# Swaps in a helical minibinder against a STAS/SEC14 domain protein

A tyrosine stands out among the methionines, leucines and isoleucines on one helical face of the target, a STAS/SEC14 domain-containing protein from Gloeocapsopsis sp. IPPAS B-1203. Every structure and binding effect here is computed, not measured.

Target: MRSLVIHTYLKIPLQLFSLCTTLREGCANVVCFQKILQLKSFSPMLTITEKIPIITFTYEGRMTMDDANQYISKLEELITQKEPFAILAIAHEDNSKNREKGVNSTIGKWIKYNKPQLTKFCFGYATVTTSTVFALYKPMTKLIGTKMMGCPCDVFVSVEEAIAWLEQQKSHVYATLQ

Starting binder, 69 residues: NEEKEENEALLAIIKELKAENKAAKKELKEALKKGEGDKEELKAMLDFVESFLGLLEMQEDFVKVLMSN

Predicted complex (target, then binder):
């Protein structure tokens, strides 16, 4: 069942690729390479805002190893507190395509090692994006995030929807605790 | 068993999508280089493809972690 769902949703973009290939006309874009380099050198900022039990991570620009370490350090703090929490991640489109080498592996290995504690204490992980690209990837991001963290994961186009969804997840954890 | 097969299927699909989007990226860059079509529309399509490749690479990395010891 999960394999069918993954296959179906990951194949949706193939029609978009056909449209891309029919637009074969060129232009000069040396300036585009320089803008890509500027995005990679964009001052990356992980901002952490706490409105207990919801912790908001805001990613601006490229994610570096220093940002990954701050992300990990905060999650270590949260699981050590041994109280339910949720994550609201607000990620710009550039964050996913401009990560420093090793960031994903470092975060992934930390999450895998700490999955039992994340499953126990993280009652929801909501990602907010204004990009339609994330809306197309929602089922895959939801599936892989859930596999990695062992908690409910989902993607939204607005902060309001994400918070509402996190509040729903919160009731399940508090009912389980007592 | 089921988890292993599921992760292998995920990785295979991600790799296929990466290859298709890398080809699309190359063609969009050629179209922009030649001045063909609507410049702003081509830039938006290129931004979409580059964002998709970034997500696919990140998800590939996580699936590889799931599959590791």
């Amino acid at each position: 069942m999960r394999s069918l769902v993954i296959h179906t949703y990951l194949k949706i973009p193939l029609q978009l690729f056909s449209l891309c290939t029919t637009l074969r006309e060129g232009c000069a874009n040396v300036v585009c390479f320089q803008k890509i380099l500027q995005l990679k050198s964009f001052s990356p900022m992980l901002t952490i805002t706490e409105k207990i039990p919801i912790i908001t991570f805001t990613y601006e620009g490229r994610m570096t190893m220093d940002d990954a370490n701050q992300y990990i350090s905060k999650l270590e703090e949260l699981i050590t507190q041994k109280e339910p929490f949720a994550i609201l991640a607000i990620a710009h489109e550039d964050n996913s395509k401009n990560r420093e080498k090793g960031v994903n592996s470092t975060i992934g290995k930390w999450i895998k090692y700490n999955k039992p504690q994340l499953t126990k204490f993280c009652f929801g992980y909501a990602t907010v994006t204004t990009s339609t690209v994330f809306a197309l990837y929602k089922p895959m991001t939801k599936l892989i995030g859930t596999k990695m963290m062992g908690c409910p994961c989902d993607v939204f186009v607005s902060v309001e929807e994400a918070i509402a969804w996190l509040e729903q997840q919160k009731s399940h954890v508090y009912a389980t605790l007592q | 068993n089921e988890e292993k097969e599921e992760n292998e299927a995920l990785l295979a699909i991600i790799k296929e999508l990466k290859a298709e989007n890398k080809a699309a990226k190359k063609e969009l860059k050629e179209a922009l280089k030649k001045g063909e079509g609507d410049k702003e529309e081509l830039k938006a399509m290129l931004d979409f493809v580059e964002s998709f490749l970034g997500l696919l690479e990140m998800q590939e990395d996580f699936v590889k972690v799931l599959m590791s010891n």

The binder lays two helices against the target, and its second helix meets that tyrosine, Y137. Each mutant is made from, and compared with, the template, meaning the best design so far.

## 1. I14K

I14K likely makes the binder looser than the template. I14, in helix 1, rests against the target's M140. Lysine still reaches M140, but the pose shifts and the binder's E6 loses packing on target R2, I6 and K147. A charge probably suits this greasy spot poorly.

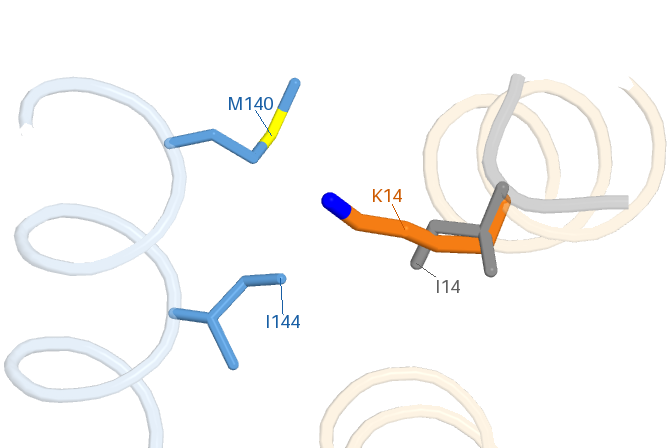
I14K near target M140 and I144, with the old side chain gray, the new one orange and target residues blue. Dashes in these pictures mark polar contacts in a single prediction; the text counts only contacts that most of the models share.

## 2. F52Q

The F52Q mutant is predicted to bind tighter than the template. In helix 2, F52 only packs against the target's Y137. Glutamine hydrogen-bonds to that tyrosine and also touches V133, while a shifted pose brings the binder's L56 onto Y137. A slimmer, polar side chain may let the helix settle better. F52Q enters the template.

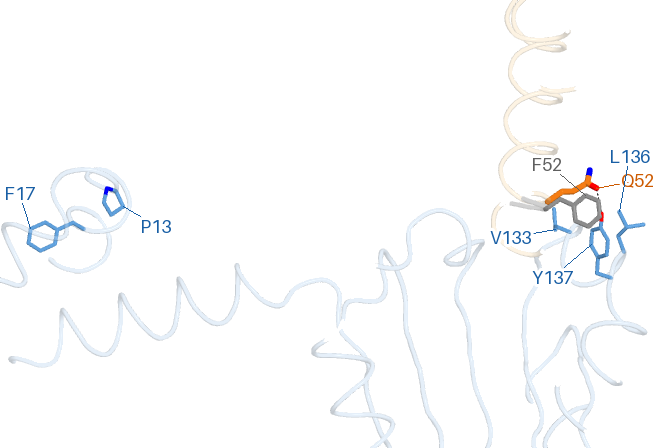
F52Q with target P13, F17, V133, L136 and Y137.

## 3. L10V, D47Q, L55I

Together, L10V, D47Q and L55I likely disfavor complex formation. In helix 1, valine only grazes the target where L10 lies against L143 and K147. In helix 2, Q47 gives up the salt bridge to target K97, and I55 keeps V133 and Y137 but loses F134 and a backbone hydrogen bond to S96. Any of these losses could matter.

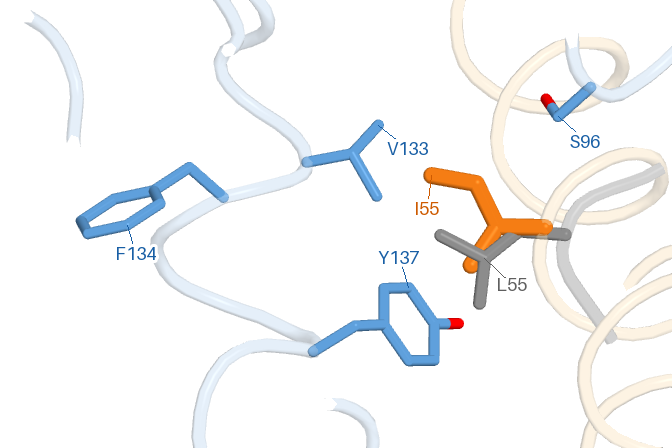
L55I with target S96, V133, F134 and Y137.

## 4. Q59W

Benchmarked against the template, Q59W ranks lower for predicted binding. Q59, in helix 2, touches the target's M140 and I144 and hydrogen-bonds to T141. Tryptophan trades that bond for packing on T141 and Y137, but the pose moves, pulling the binder's I14 off M140 and L56 off Y137. The indole may be too bulky.

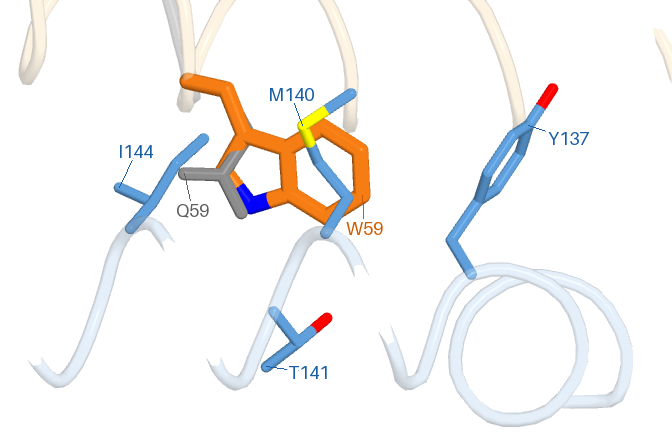
Q59W with target Y137, M140, T141 and I144, the old binder laid onto the new pose.

## 5. L66F

With L66F, recognition of the target is expected to deteriorate sharply. L66, near the end of helix 2, sits against the target's K147 and M148. Phenylalanine keeps M148 but exchanges K147 for K112, and the binder's S68 loses a hydrogen bond to K112. The rigid ring seems a poor fit for the space leucine fills.

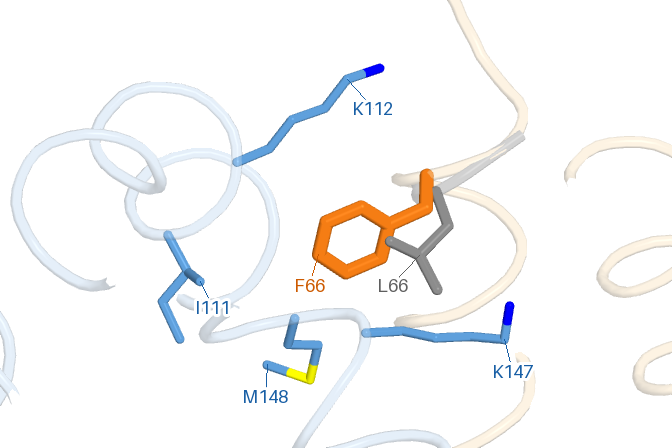
L66F with target I111, K112, K147 and M148, the old binder laid onto the new pose.

## 6. L56P, Q59K, M67F

L56P, Q59K and M67F likely make the binder far looser. In the template, L56 covers the target's Y137, Q59 bonds to T141 and M67 just brushes K112. The mutant cannot be placed reliably, so its contacts are unknown. Proline in mid-helix and a charge beside hydrophobic residues are both plausible causes.

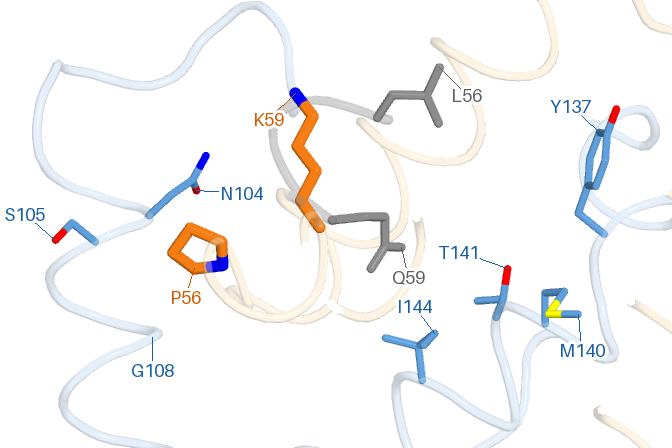
Q59K and L56P with target N104, S105, G108, Y137, M140, T141 and I144.

## 7. L17M, S51G, Q59F

The mutant with L17M, S51G and Q59F is predicted to bind about as well as the template. M17, in helix 1, firms up a faint contact with the target's Y137. G51 loses serine's hydrogen bond to D94, and F59 replaces the bond to T141 with packing across Y137, M140, T141 and I144. Gains and losses may cancel, and the template stays.

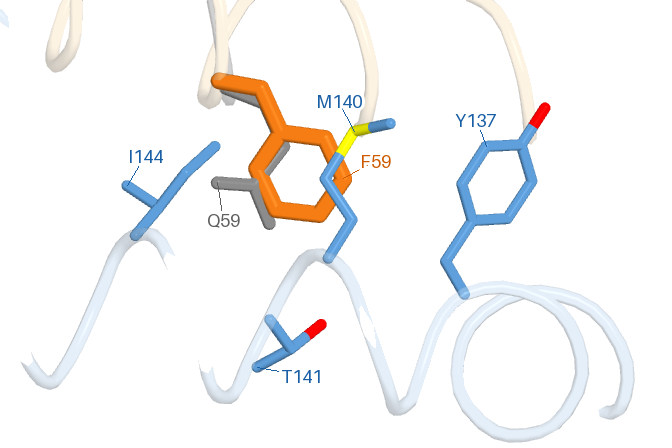
Q59F with target Y137, M140, T141 and I144.

## 8. F62Y

F62Y likely leaves complex formation about unaffected. F62, in helix 2, lies over the target's G108, among N104, I144 and M148. Tyrosine keeps all but I144. Glycine leaves room for a ring, and the added hydroxyl appears tolerated without helping.

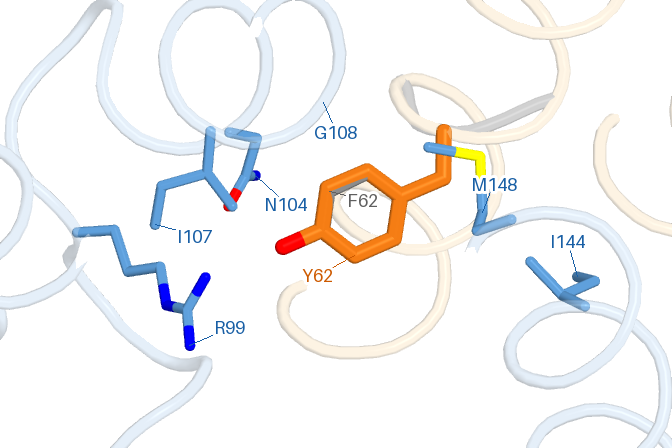
F62Y with target R99, N104, I107, G108, I144 and M148.

## 9. N21F, K43E, Q52E

Against the template, the N21F, K43E and Q52E mutant ranks lower for predicted binding. E52 leaves the target's Y137 to hydrogen-bond with S131 and the backbone of T132 and V133. F21, in helix 1, moves onto V133 as the binder's F48, S51 and L55 come off it. Position 43 makes no lasting contact with either charge. The altered seating may be the cost, though no swap is isolated.

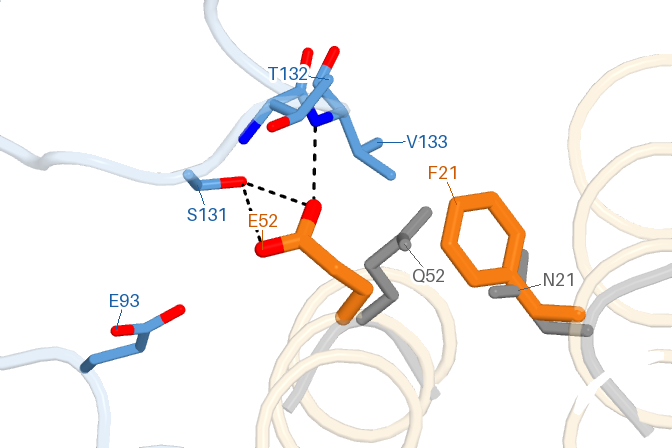
Q52E and N21F with target E93, S131, T132 and V133, the old binder laid onto the new pose.

## 10. S51E

With S51E, recognition is expected to continue much as before. Serine, in helix 2, hydrogen-bonds to the target's D94 and touches V133. Glutamate keeps V133, bonds to S131 and reaches K97, but also approaches the like-charged E93, which may offset the new contacts.

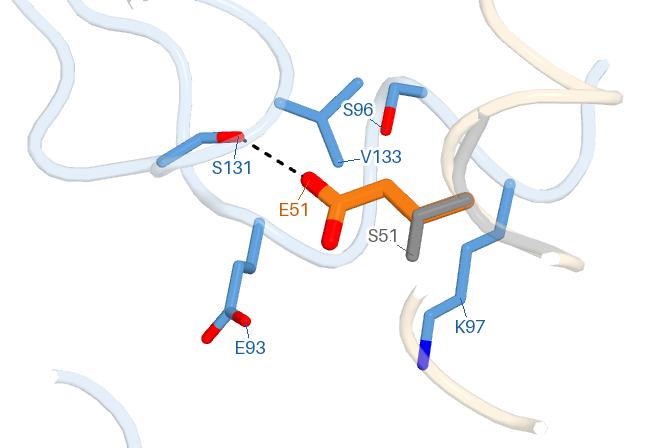
S51E with target E93, S96, K97, S131 and V133, the old binder laid onto the new pose.

## 11. L10N, E57N, Q59D

L10N, E57N and Q59D likely make the binder much looser. N10 scarcely reaches the target's L143 and K147. D59 keeps the hydrogen bond to T141 but loses M140, while position 57 only skims N104 either way. Short polar side chains probably cover the hydrophobic face poorly, and that bond does not rescue the mutant.

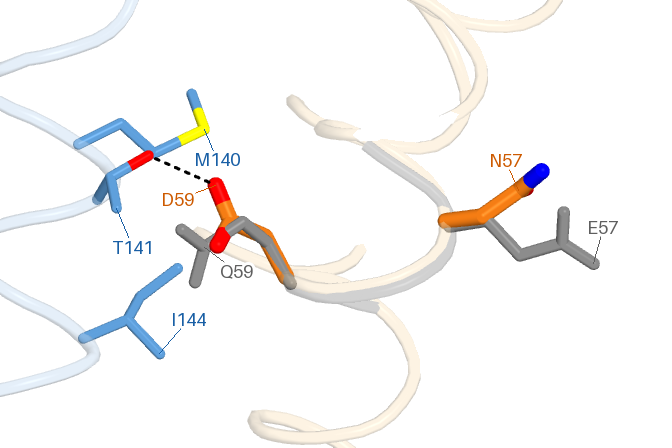
Q59D and E57N with target M140, T141 and I144, the old binder laid onto the new pose.

## 12. Q59V, F62K, L66N

The Q59V, F62K and L66N mutant is predicted to bind far more weakly. The original side chains line one face of helix 2 and cover the target's M140, I144 and M148. No dependable pose emerges for the mutant. Shrinking the first, charging the second and making the third polar plausibly dismantles that surface.

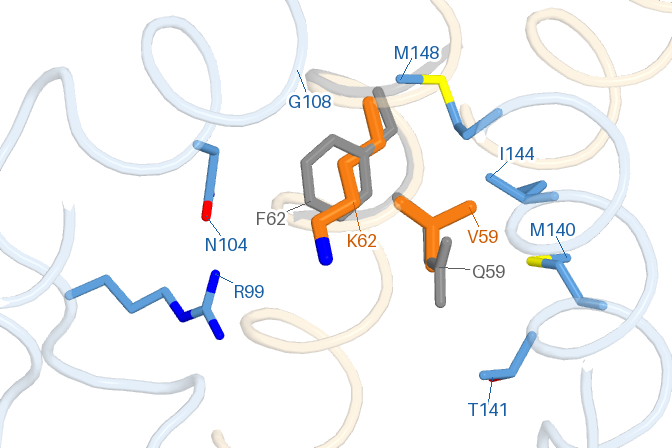
F62K and Q59V with target R99, N104, G108, M140, T141, I144 and M148, the mutant laid onto the earlier design's pose.

## 13. F48Q

F48Q likely has little effect on complex formation. F48, in helix 2, leans on the target's V133, whereas glutamine meets T132. The binder's Q52 and L55 pick up L136, and Q52 loses its hydrogen bond to Y137. That bond alone may therefore not explain the predicted benefit of F52Q.

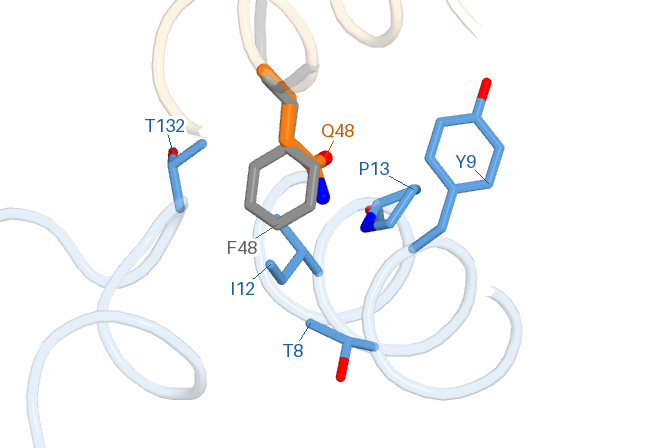
F48Q with target T8, Y9, I12, P13 and T132, the old binder laid onto the new pose.

## 14. F48S

F48S ranks about level with the template for predicted binding. Serine hardly reaches the target's V133, where the ring makes contact. Since glutamine is also tolerated, the binder's F48 seems to contribute little, though it stays in the template.

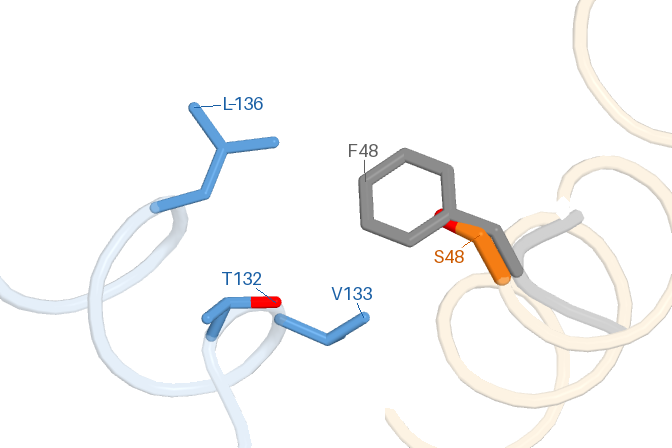
F48S with target T132, V133 and L136.

## 15. E16Q, S51G, Q59F

With E16Q, S51G and Q59F, recognition is expected to improve. G51 again gives up the bond to target D94, and F59 spans Y137, M140, T141 and I144. The binder's L10 moves off K147 onto M140 and I144, plausibly improving hydrophobic cover. Position 16, in helix 1, has no stable target contact before or after.

Mutant 7 shares S51G and Q59F without a gain, so F59 cannot take sole credit, and the contacts do not reveal a role for Q16. All three swaps enter the template.

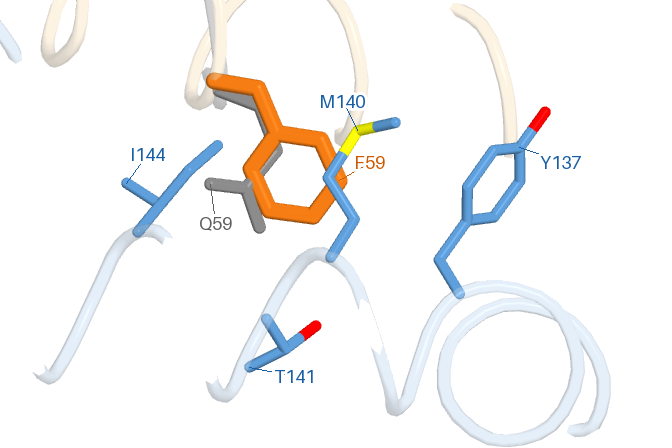
Q59F with target Y137, M140, T141 and I144.

## 16. I14V

I14V likely makes the binder neither tighter nor looser. The shorter valine keeps only a faint contact with the target's M140. Taken with I14K, this suggests that staying nonpolar matters more here than close packing.

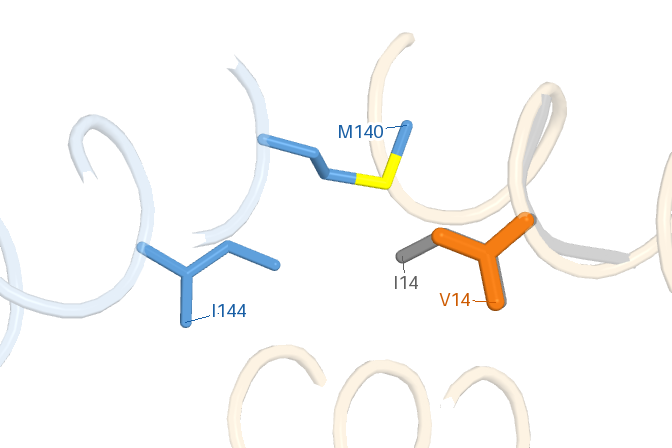
I14V with target M140 and I144.

## 17. E6K

The E6K mutant is predicted to bind more weakly than the template. E6, early in helix 1, forms a salt bridge with the target's K147. Lysine removes that attraction and probably repels K147. The pose shifts, and the binder's L10 and I14 both leave M140.

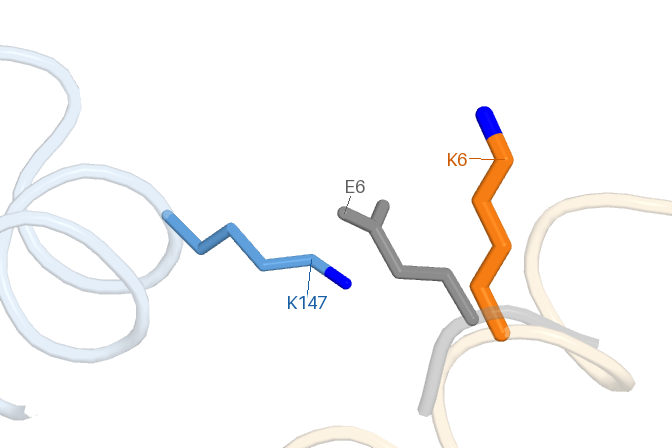
E6K with target K147, the old binder laid onto the new pose.

## What the target wants

The best design is mutant 15, which carries E16Q, S51G, F52Q and Q59F. It has a confidently modelled interface and is predicted to bind far better than the start.

Final binder: NEEKEENEALLAIIKQLKAENKAAKKELKEALKKGEGDKEELKAMLDFVEGQLGLLEMFEDFVKVLMSN

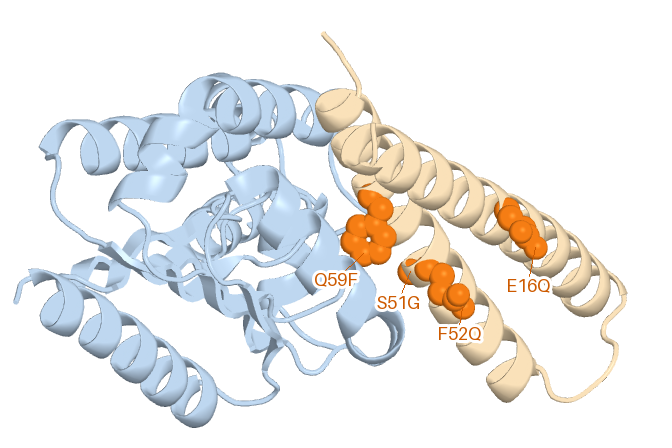
The final complex, with the target pale blue, the binder pale orange and side chains that differ from the start as orange spheres.

The predictions favor a binder that covers the target's hydrophobic stretch from V133 to M148. Binder L10, L55, F59, F62 and L66 supply much of that cover, although the evidence for L10 and L55 comes only from combined swaps. Position 66 prefers leucine to phenylalanine, 62 accepts phenylalanine or tyrosine, and 59 accommodates phenylalanine or glutamine. Position 14 suits a nonpolar side chain, while 48 and 51 are permissive.

Around this core, the models favor glutamine at binder position 52 beside target Y137, and glutamate at 6 opposite K147. Binder D47, D61 and S68 add polar contacts with target K97, N104 and K112, none tested alone.

The swaps to avoid, by these predictions, are lysine at 6 or 14, tryptophan at 59 and phenylalanine at 66. Combined swaps also warn against proline within helix 2, and against charged or short polar side chains on the hydrophobic face.